Recognition of a putative dioxygenase ferredoxin subunit by an antibody Fv

The starting design is an antibody Fv that sits across a loop-rich face of its target, a putative dioxygenase ferredoxin subunit protein. All structures and effects on binding described here come from computational prediction, not laboratory measurement.

Target sequence: MTSSDWTAVARVGEIPDQQCLRCDIDDEPIAVYNLRGEYFAIEDRCSHDDGELADGWVENGCAVCPRHGARFDIRTGRVTAPPAYEDIHSFPLRVVGDVIEVYDDRD

Starting design: VH: QVQLQQWGAGLLKPSETLSLTCAVYGGSLSDSLLSWIRQPPGKGLEWIGEITDDGSTNYNPSLKSRVTMSVDTSKNQFSLKVSSVTAADTAVYFCARELHEGGGMDVWGKGTTVTVSS VL: QSVLTQPPSASGTPGQRVSISCSGSSSNIGRSSVWWYQQLPGTAPKLLIFEDNQRPSGVPDRFSGSKSGTSASLAISGLRSEDEADYYCAALELSLKMWVFGTGTKVTVL

Folding the sequences together gives this model.
Amino acid sequence: MTSSDWTAVARVGEIPDQQCLRCDIDDEPIAVYNLRGEYFAIEDRCSHDDGELADGWVENGCAVCPRHGARFDIRTGRVTAPPAYEDIHSFPLRVVGDVIEVYDDRD
Amino acid sequence: QVQLQQWGAGLLKPSETLSLTCAVYGGSLSDSLLSWIRQPPGKGLEWIGEITDDGSTNYNPSLKSRVTMSVDTSKNQFSLKVSSVTAADTAVYFCARELHEGGGMDVWGKGTTVTVSS
Amino acid sequence: QSVLTQPPSASGTPGQRVSISCSGSSSNIGRSSVWWYQQLPGTAPKLLIFEDNQRPSGVPDRFSGSKSGTSASLAISGLRSEDEADYYCAALELSLKMWVFGTGTKVTVL
């Protein structure tokens, strides 16, 4: 089920560089990352085993799952390293004033 | 420093089952992703499949019907079986562990030569 | 089956720069990072480059990688006799959920 509106998830400055903040939109876990002052939202889920990506770390613009090292490009949600082989969803994100908003565009 | 040692029967007849073991030393299986790769004499590398420390597997589709991998965490060991071998399965077989840092296989076993008689 | 294409050989004299190409497709190199492995005679492969252009600890900076479109390249500058080996590129073939390797390039130091 998709949201009909943008959800405020954080303020600028609340997410340290190369880190993320967890949130839930429509009961779906989402991670919001800061990459050198740009913000991106992807599923907080490894497509291999549903592990939480927010428990891991960021390397070279990728979220690294701490369970077995699956990697996902934070800007796009594209899988970049095994044992995952399927992309995860990337969400529309905007900054309005100092508020970071995410839109759940999944059908 | 993590090391991989591997062993298994090196001479087989057609239709037998290839069985190899790879043991982890100097570290833990925890959070491990291990691949098996083979190299026929004078030829390139072919990926066979991978297994996690909790037993999740993914196999090369061309080999999947004949391949089984398993893990024994109490012994820090991974196993490979390839059933119904033919001469085409003659190769050096390697186990290798993948890095969390960017993927790729950075720690390799020395290889086990498997020959399937014709 | 799915394979990345490399020249079968490359050569140079000590001190020269040697480049090795790796050609793939939109379903592998076009979507995946590229890794490079060095295999000295009679030994297991060794990871040389990961994520297109990154070097693991202990790999000299004279090895460098690049990727453009569906192709990648490994360069060896300051060629040395110990660089005589086989070199393989690798990528993920996401359509088949597998690792694929290149055909391999034998580097000879003259």

Numbering is sequential along each chain. Binder residues are labelled VH or VL, and unlabelled residues belong to the target. The two chains meet over P82, which touches VH L33, VL L92 and VL W99. Around this nonpolar patch, VH E50 and VH D53 hydrogen-bond to Y85 and H68, respectively, while salt bridges join VL R31 to D87, VL E51 to R71 and VL K97 to E86. Each variant is compared with its parent, the best design so far.

The first swap is VH G104L, at a glycine with no steady target contact. Following it, the complex is predicted to be more stable. The leucine rests against P82, probably burying more of the proline ring, while VL L92 and VL L94 gain contact with Y85. This variant becomes the parent.

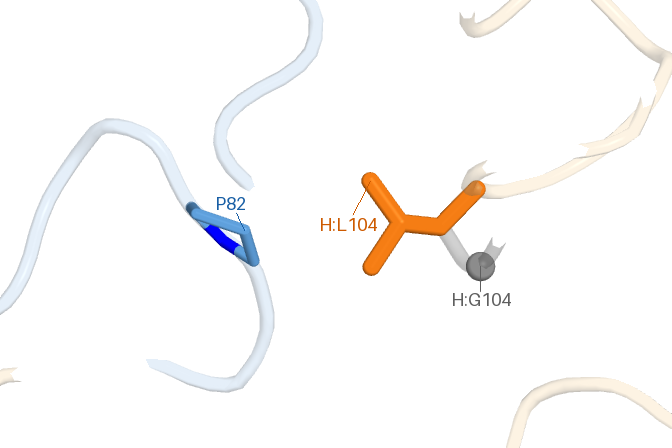
VH G104L beside target P82, with the old side chain gray, the new one orange and the target blue. The close-ups each come from a single predicted structure, whose polar contacts are dashed; a bond that most other predictions lack is treated as absent in the text.

VH E98W replaces a glutamate that grazes H68 and G69, and VL R31N replaces an arginine that pairs with D87 but lies near the positive R78. Compared with the parent, the pair produces tighter predicted binding. The tryptophan covers A81 and P82, although VH L104 leaves P82, and the asparagine hydrogen-bonds to R78. Nonpolar burial and relief of charge repulsion may both contribute. Both swaps are carried forward.

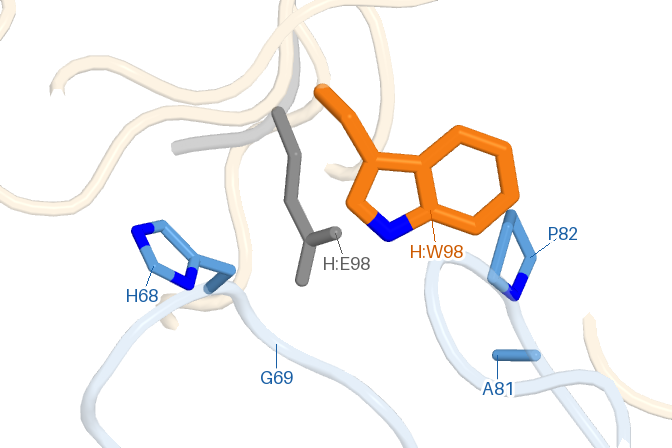
VH E98W with target H68, G69, A81 and P82.

The next variant combines VH S32G, VH S56V, VL E51V and VL L92V. The serines only brush the target, whereas VL E51 bonds to N60, T80 and R71, and VL L92 lies along V79 to P82 and Y85. The calculations indicate that these swaps strongly disfavor complex formation. No reliable pose emerges, but valine can neither make the glutamate's polar bonds nor match the leucine's reach.

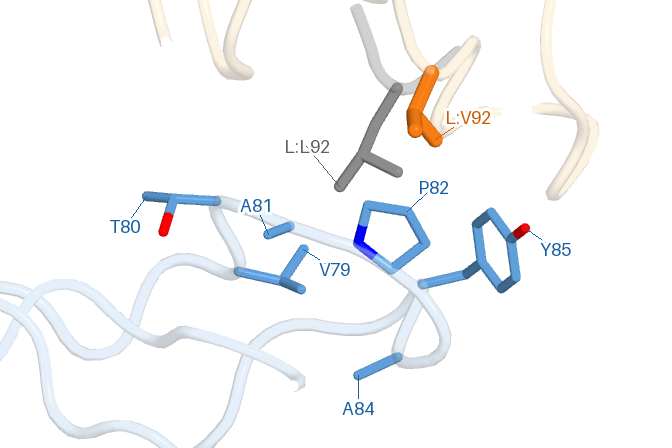
VL L92V with target V79 to P82 and Y85.

Consider VH T52H with VH W98F, where the threonine touches H68 and P83 and the tryptophan A81 and P82. Relative to the parent, predicted affinity is greatly lowered. The histidine hydrogen-bonds to H48 but leaves H68, and the phenylalanine keeps only P82. Lost packing at either site may outweigh the new bond.

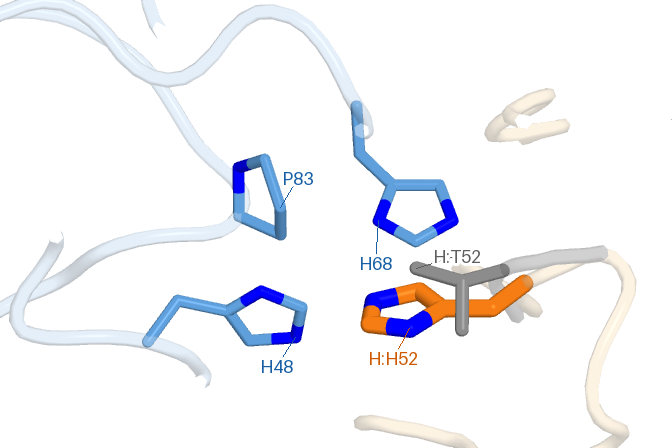
VH T52H with target H48, H68 and P83.

VH H100W replaces a histidine that touches W57, P66 and G69 and bonds to the P66 backbone. What this swap does is leave predicted binding about as it was. The tryptophan rests on W57 alone, its broader ring perhaps making up for the lost contacts. The parent stays.

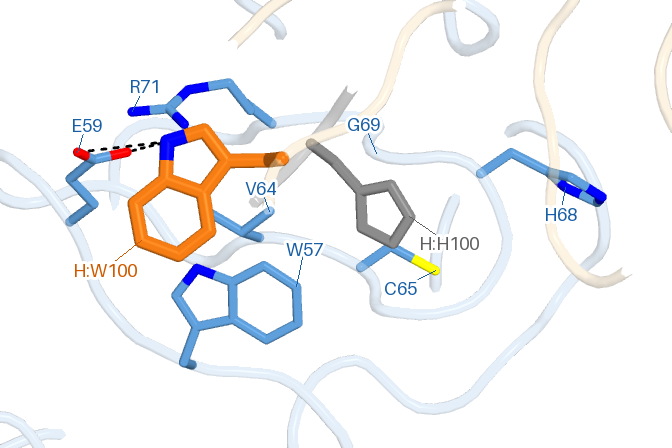
VH H100W with target W57, E59, V64 and G69.

VH S56K lengthens a serine that now only skims H48. Following the swap, the modelled complex is about equally stable. Lysine lies against H48 and bonds to its backbone, a gain possibly offset by the cost of withdrawing polar groups from water. The parent is unchanged.

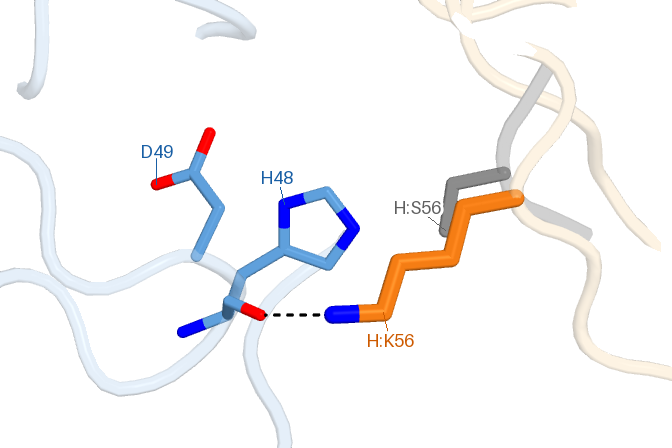
VH S56K with target H48 and D49.

VH L33P, VH M105E, VL N31V and VL L92V alter both leucines on P82, the asparagine bonded to R78 and a methionine without steady contact. Against the parent, they produce far looser predicted binding. The pose is uncertain, so damage to the packing around P82 is only a plausible explanation.

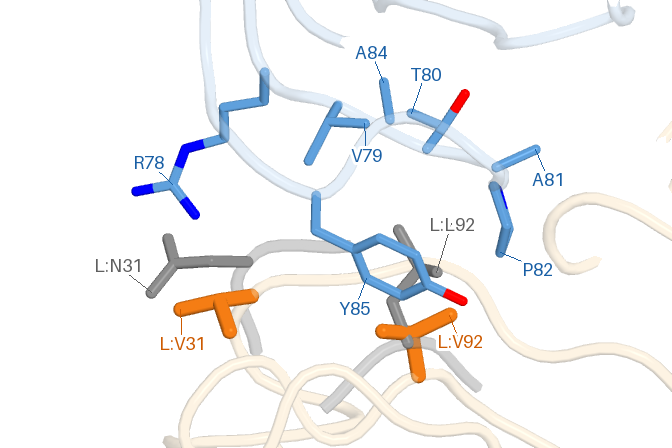
VL L92V and VL N31V with target R78 to P82 and Y85.

VH S56D puts an acid in place of the serine at the edge of H48. In the calculations, it is roughly neutral toward complex formation and is not kept. Aspartate hydrogen-bonds to H48, while VL K97 loses its packing against E86. With either charge tolerated, this position seems to contribute little alone.

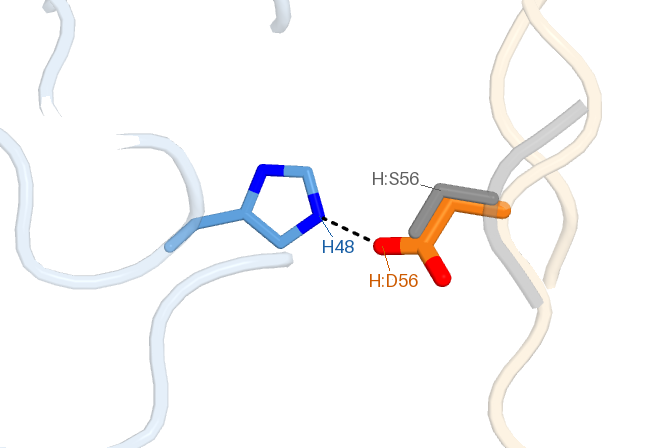
VH S56D with target H48.

Take VH T52Y, VH S56A, VH H100T and VL S33Y together. The old VH residues border H48, H68, P83 and the patch around W57, and the VL serine touches T80. Predicted affinity falls far below the parent's. No dependable pose shows why, although tyrosines replacing small residues could crowd the interface.

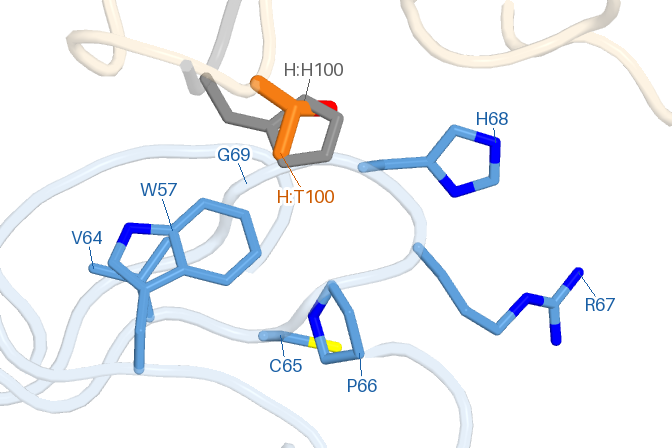
VH H100T with target W57 and V64 to G69.

VH T52Q changes the threonine on H68 and P83, and VL M98I a methionine that grazes Y85. Their computed effect is to reduce binding sharply. Glutamine bonds to H48 and retains H68, but neither it nor VH E50 now packs against P83. Again, a bond to H48 appears to be poor compensation for disturbed packing.

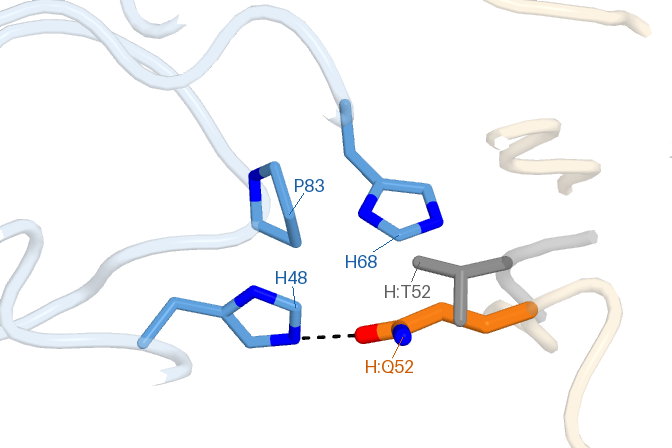
VH T52Q with target H48, H68 and P83.

Another variant carries VH L33S, VH D53K, VH S56T and VH N58M. The leucine covers P82 and P83, the aspartate bonds to H68, and the serine and asparagine lightly touch H48 and Y85. After these swaps, the predicted complex is much less stable. Threonine and methionine settle against H48 and Y85, but the new serine gives up P82 and the lysine has no steady partner. Those losses probably dominate, along with VH H100 leaving P66.

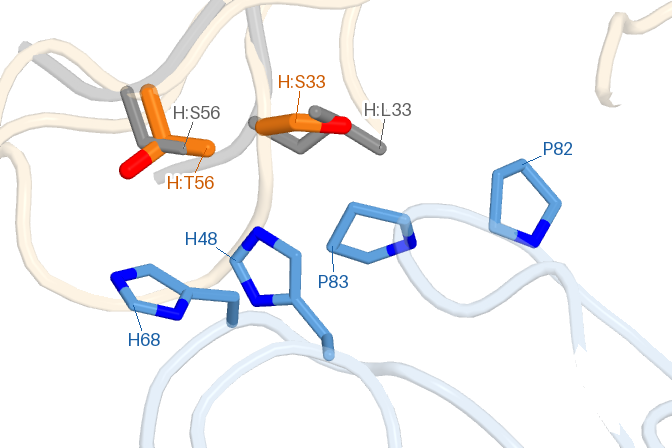
VH L33S and VH S56T with target H48, H68, P82 and P83.

VH L33F, at the leucine over P82 and P83, comes with VH S56K beside H48, VH H100W at the histidine on W57, P66 and G69, and VH M105K, at a residue without steady contact. Compared with the parent, the set produces tighter predicted binding. Phenylalanine keeps both prolines, VH K56 bonds to the H48 backbone, and the tryptophan spans W57, E59 and V64. VH K105 has no steady target partner, but the neighboring VH L104 backbone now bonds to E59. Since VH S56K and VH H100W are each neutral alone, the gain presumably comes from the other swaps or from the combination. All four pass into the new parent.

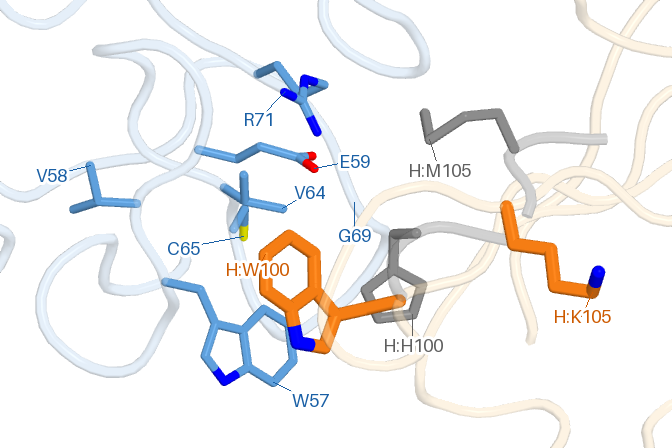
VH H100W and VH M105K with target W57, E59 and V64.

VH S32R, VH N58H and VH G103H change residues in glancing contact with R67 and H68, with Y85, and with E59, respectively, while VL L92V shortens the leucine along V79 to P82 and Y85. The calculations show this set strongly disfavoring the complex. VH H58 packs against Y85 and the other VH contacts remain marginal, but the valine holds only A81 and Y85. Its shorter reach is a likely cause, though not an isolated one.

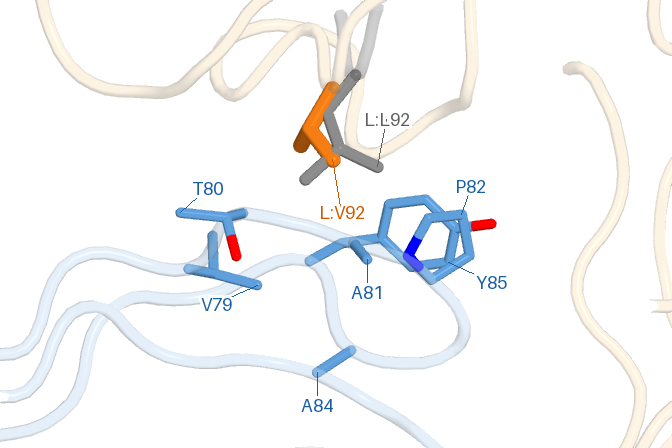
VL L92V with target V79 to P82, A84 and Y85.

Consider VH T52Y, VH L104I, VL N31D and VL L92I. In the parent, these positions respectively touch H48 and H68, bond to E59, bond to R78, and cover V79 to P82 and Y85. Predicted affinity is lowered. Tyrosine trades H68 for P83, the bonds to E59 and R78 disappear, and VL I92 misses T80. VH F33 also leaves P82, suggesting several small misfits that add up.

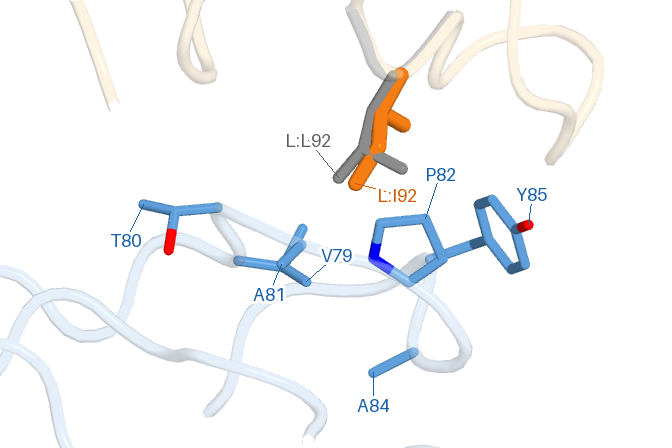
VL L92I with target V79 to P82 and Y85.

VH G102P replaces a loop glycine that has no steady target contact. What it does, in the model, is reduce binding. Proline meets W57, but VH W100 loses E59 and V64, and VH L104 loses its backbone bond to E59. The rigid ring probably restricts a loop shape that glycine allows.

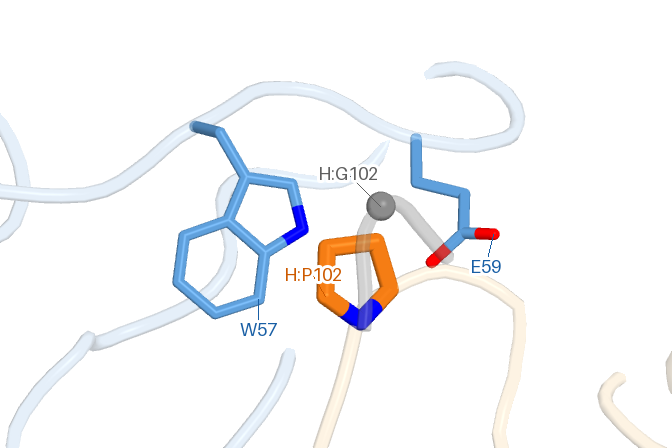
VH G102P with target W57 and E59.

VH S30Q, at a serine grazing R67 and H68, accompanies VL N31Y, VL L92W and VL W99L, which replace the partner of R78 and two residues on P82. Following these swaps, the complex is expected to be far less stable. The binder cannot be placed reliably, but redistributing bulk around P82 may spoil the fit.

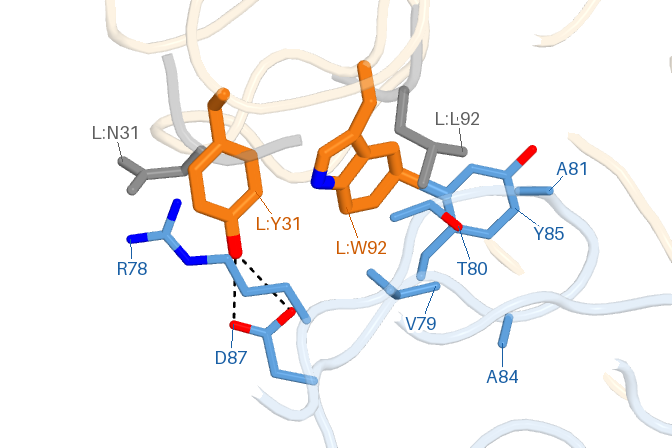
VL L92W and VL N31Y with target R78 to A81, Y85 and D87.

VL L94S replaces a leucine that only brushes V79 and Y85. Against the parent, it produces looser predicted binding. Serine makes no steady contact, VL E51 loses packing against C62 and T80, and VL L92 leaves T80. The leucine may help to seat other VL residues.

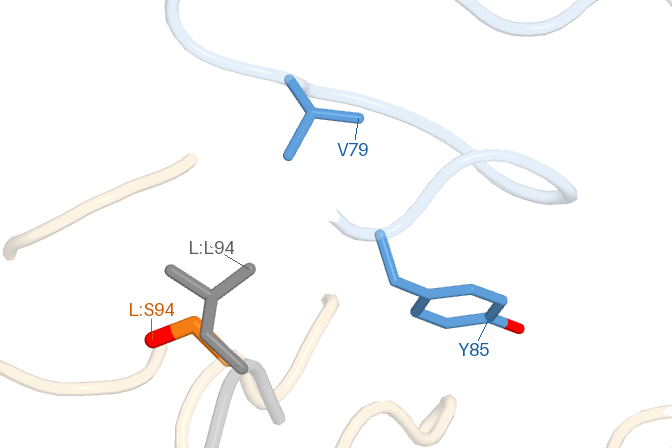
VL L94S with target V79 and Y85.

VH G102P and VL L94S together replace the noncontacting glycine and the leucine near V79 and Y85. The calculations indicate that the pair strongly disfavors complex formation. Proline again meets W57 and serine finds no partner, while VH W100 loses E59 and V64 and VH F33 loses P82. The separate penalties seem to accumulate, despite a new bond from the VH G103 backbone to E59.

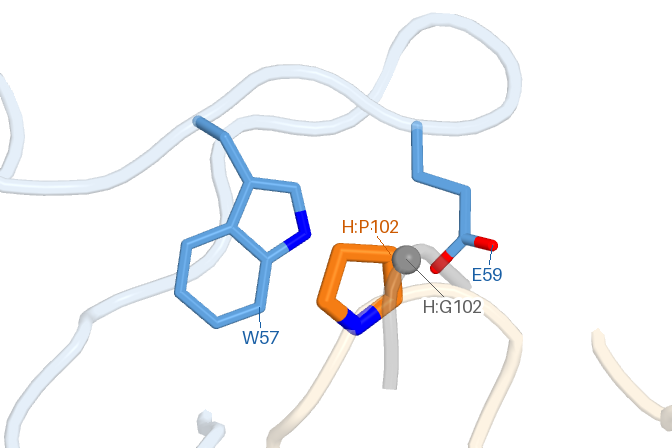
VH G102P beside target W57 and E59.

The best design overall carries VH L33F, VH S56K, VH E98W, VH H100W, VH G104L, VH M105K and VL R31N. It is predicted to bind far better than the start, with a confidently modelled interface.

Final design: VH: QVQLQQWGAGLLKPSETLSLTCAVYGGSLSDSFLSWIRQPPGKGLEWIGEITDDGKTNYNPSLKSRVTMSVDTSKNQFSLKVSSVTAADTAVYFCARWLWEGGLKDVWGKGTTVTVSS VL: QSVLTQPPSASGTPGQRVSISCSGSSSNIGNSSVWWYQQLPGTAPKLLIFEDNQRPSGVPDRFSGSKSGTSASLAISGLRSEDEADYYCAALELSLKMWVFGTGTKVTVL

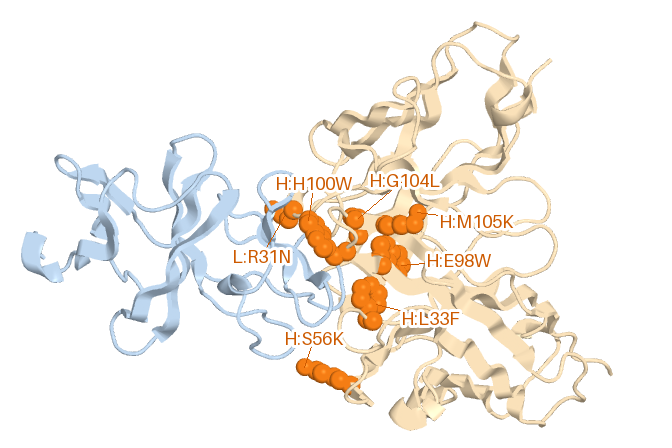
The final complex, with the target pale blue, the binder pale orange and side chains that differ from the start as orange spheres.

The predictions favor a binder that covers the target loop from V79 to Y85 with well-fitted nonpolar side chains: phenylalanine or leucine at VH 33, leucine at VL 92 and tryptophan at VL 99, with leucine at VL 94 in support. Around these they favor matched polar partners, namely VH E50 for Y85, VH D53 for H68, VL E51 for N60 and R71, VL K97 for E86, and a neutral asparagine at VL 31 for R78. On the target strands, VH W100 covers W57, E59 and V64, apparently helped by glycine at VH 102. Leucine at VH 104 is the only swap predicted to help alone, though its final contact is through its backbone. VH W98 arrives in a favorable pair but is not among the main final contacts.

The predictions argue against proline at VH 102 and serine at VL 94. Every variant that enlarges VH T52 or replaces VL L92 also fares worse, though always alongside other swaps. VH 56 tolerates either charge, and an added hydrogen bond to H48 does not by itself improve predicted binding, so it is unlikely to be worth any loss of packing around P82 and P83.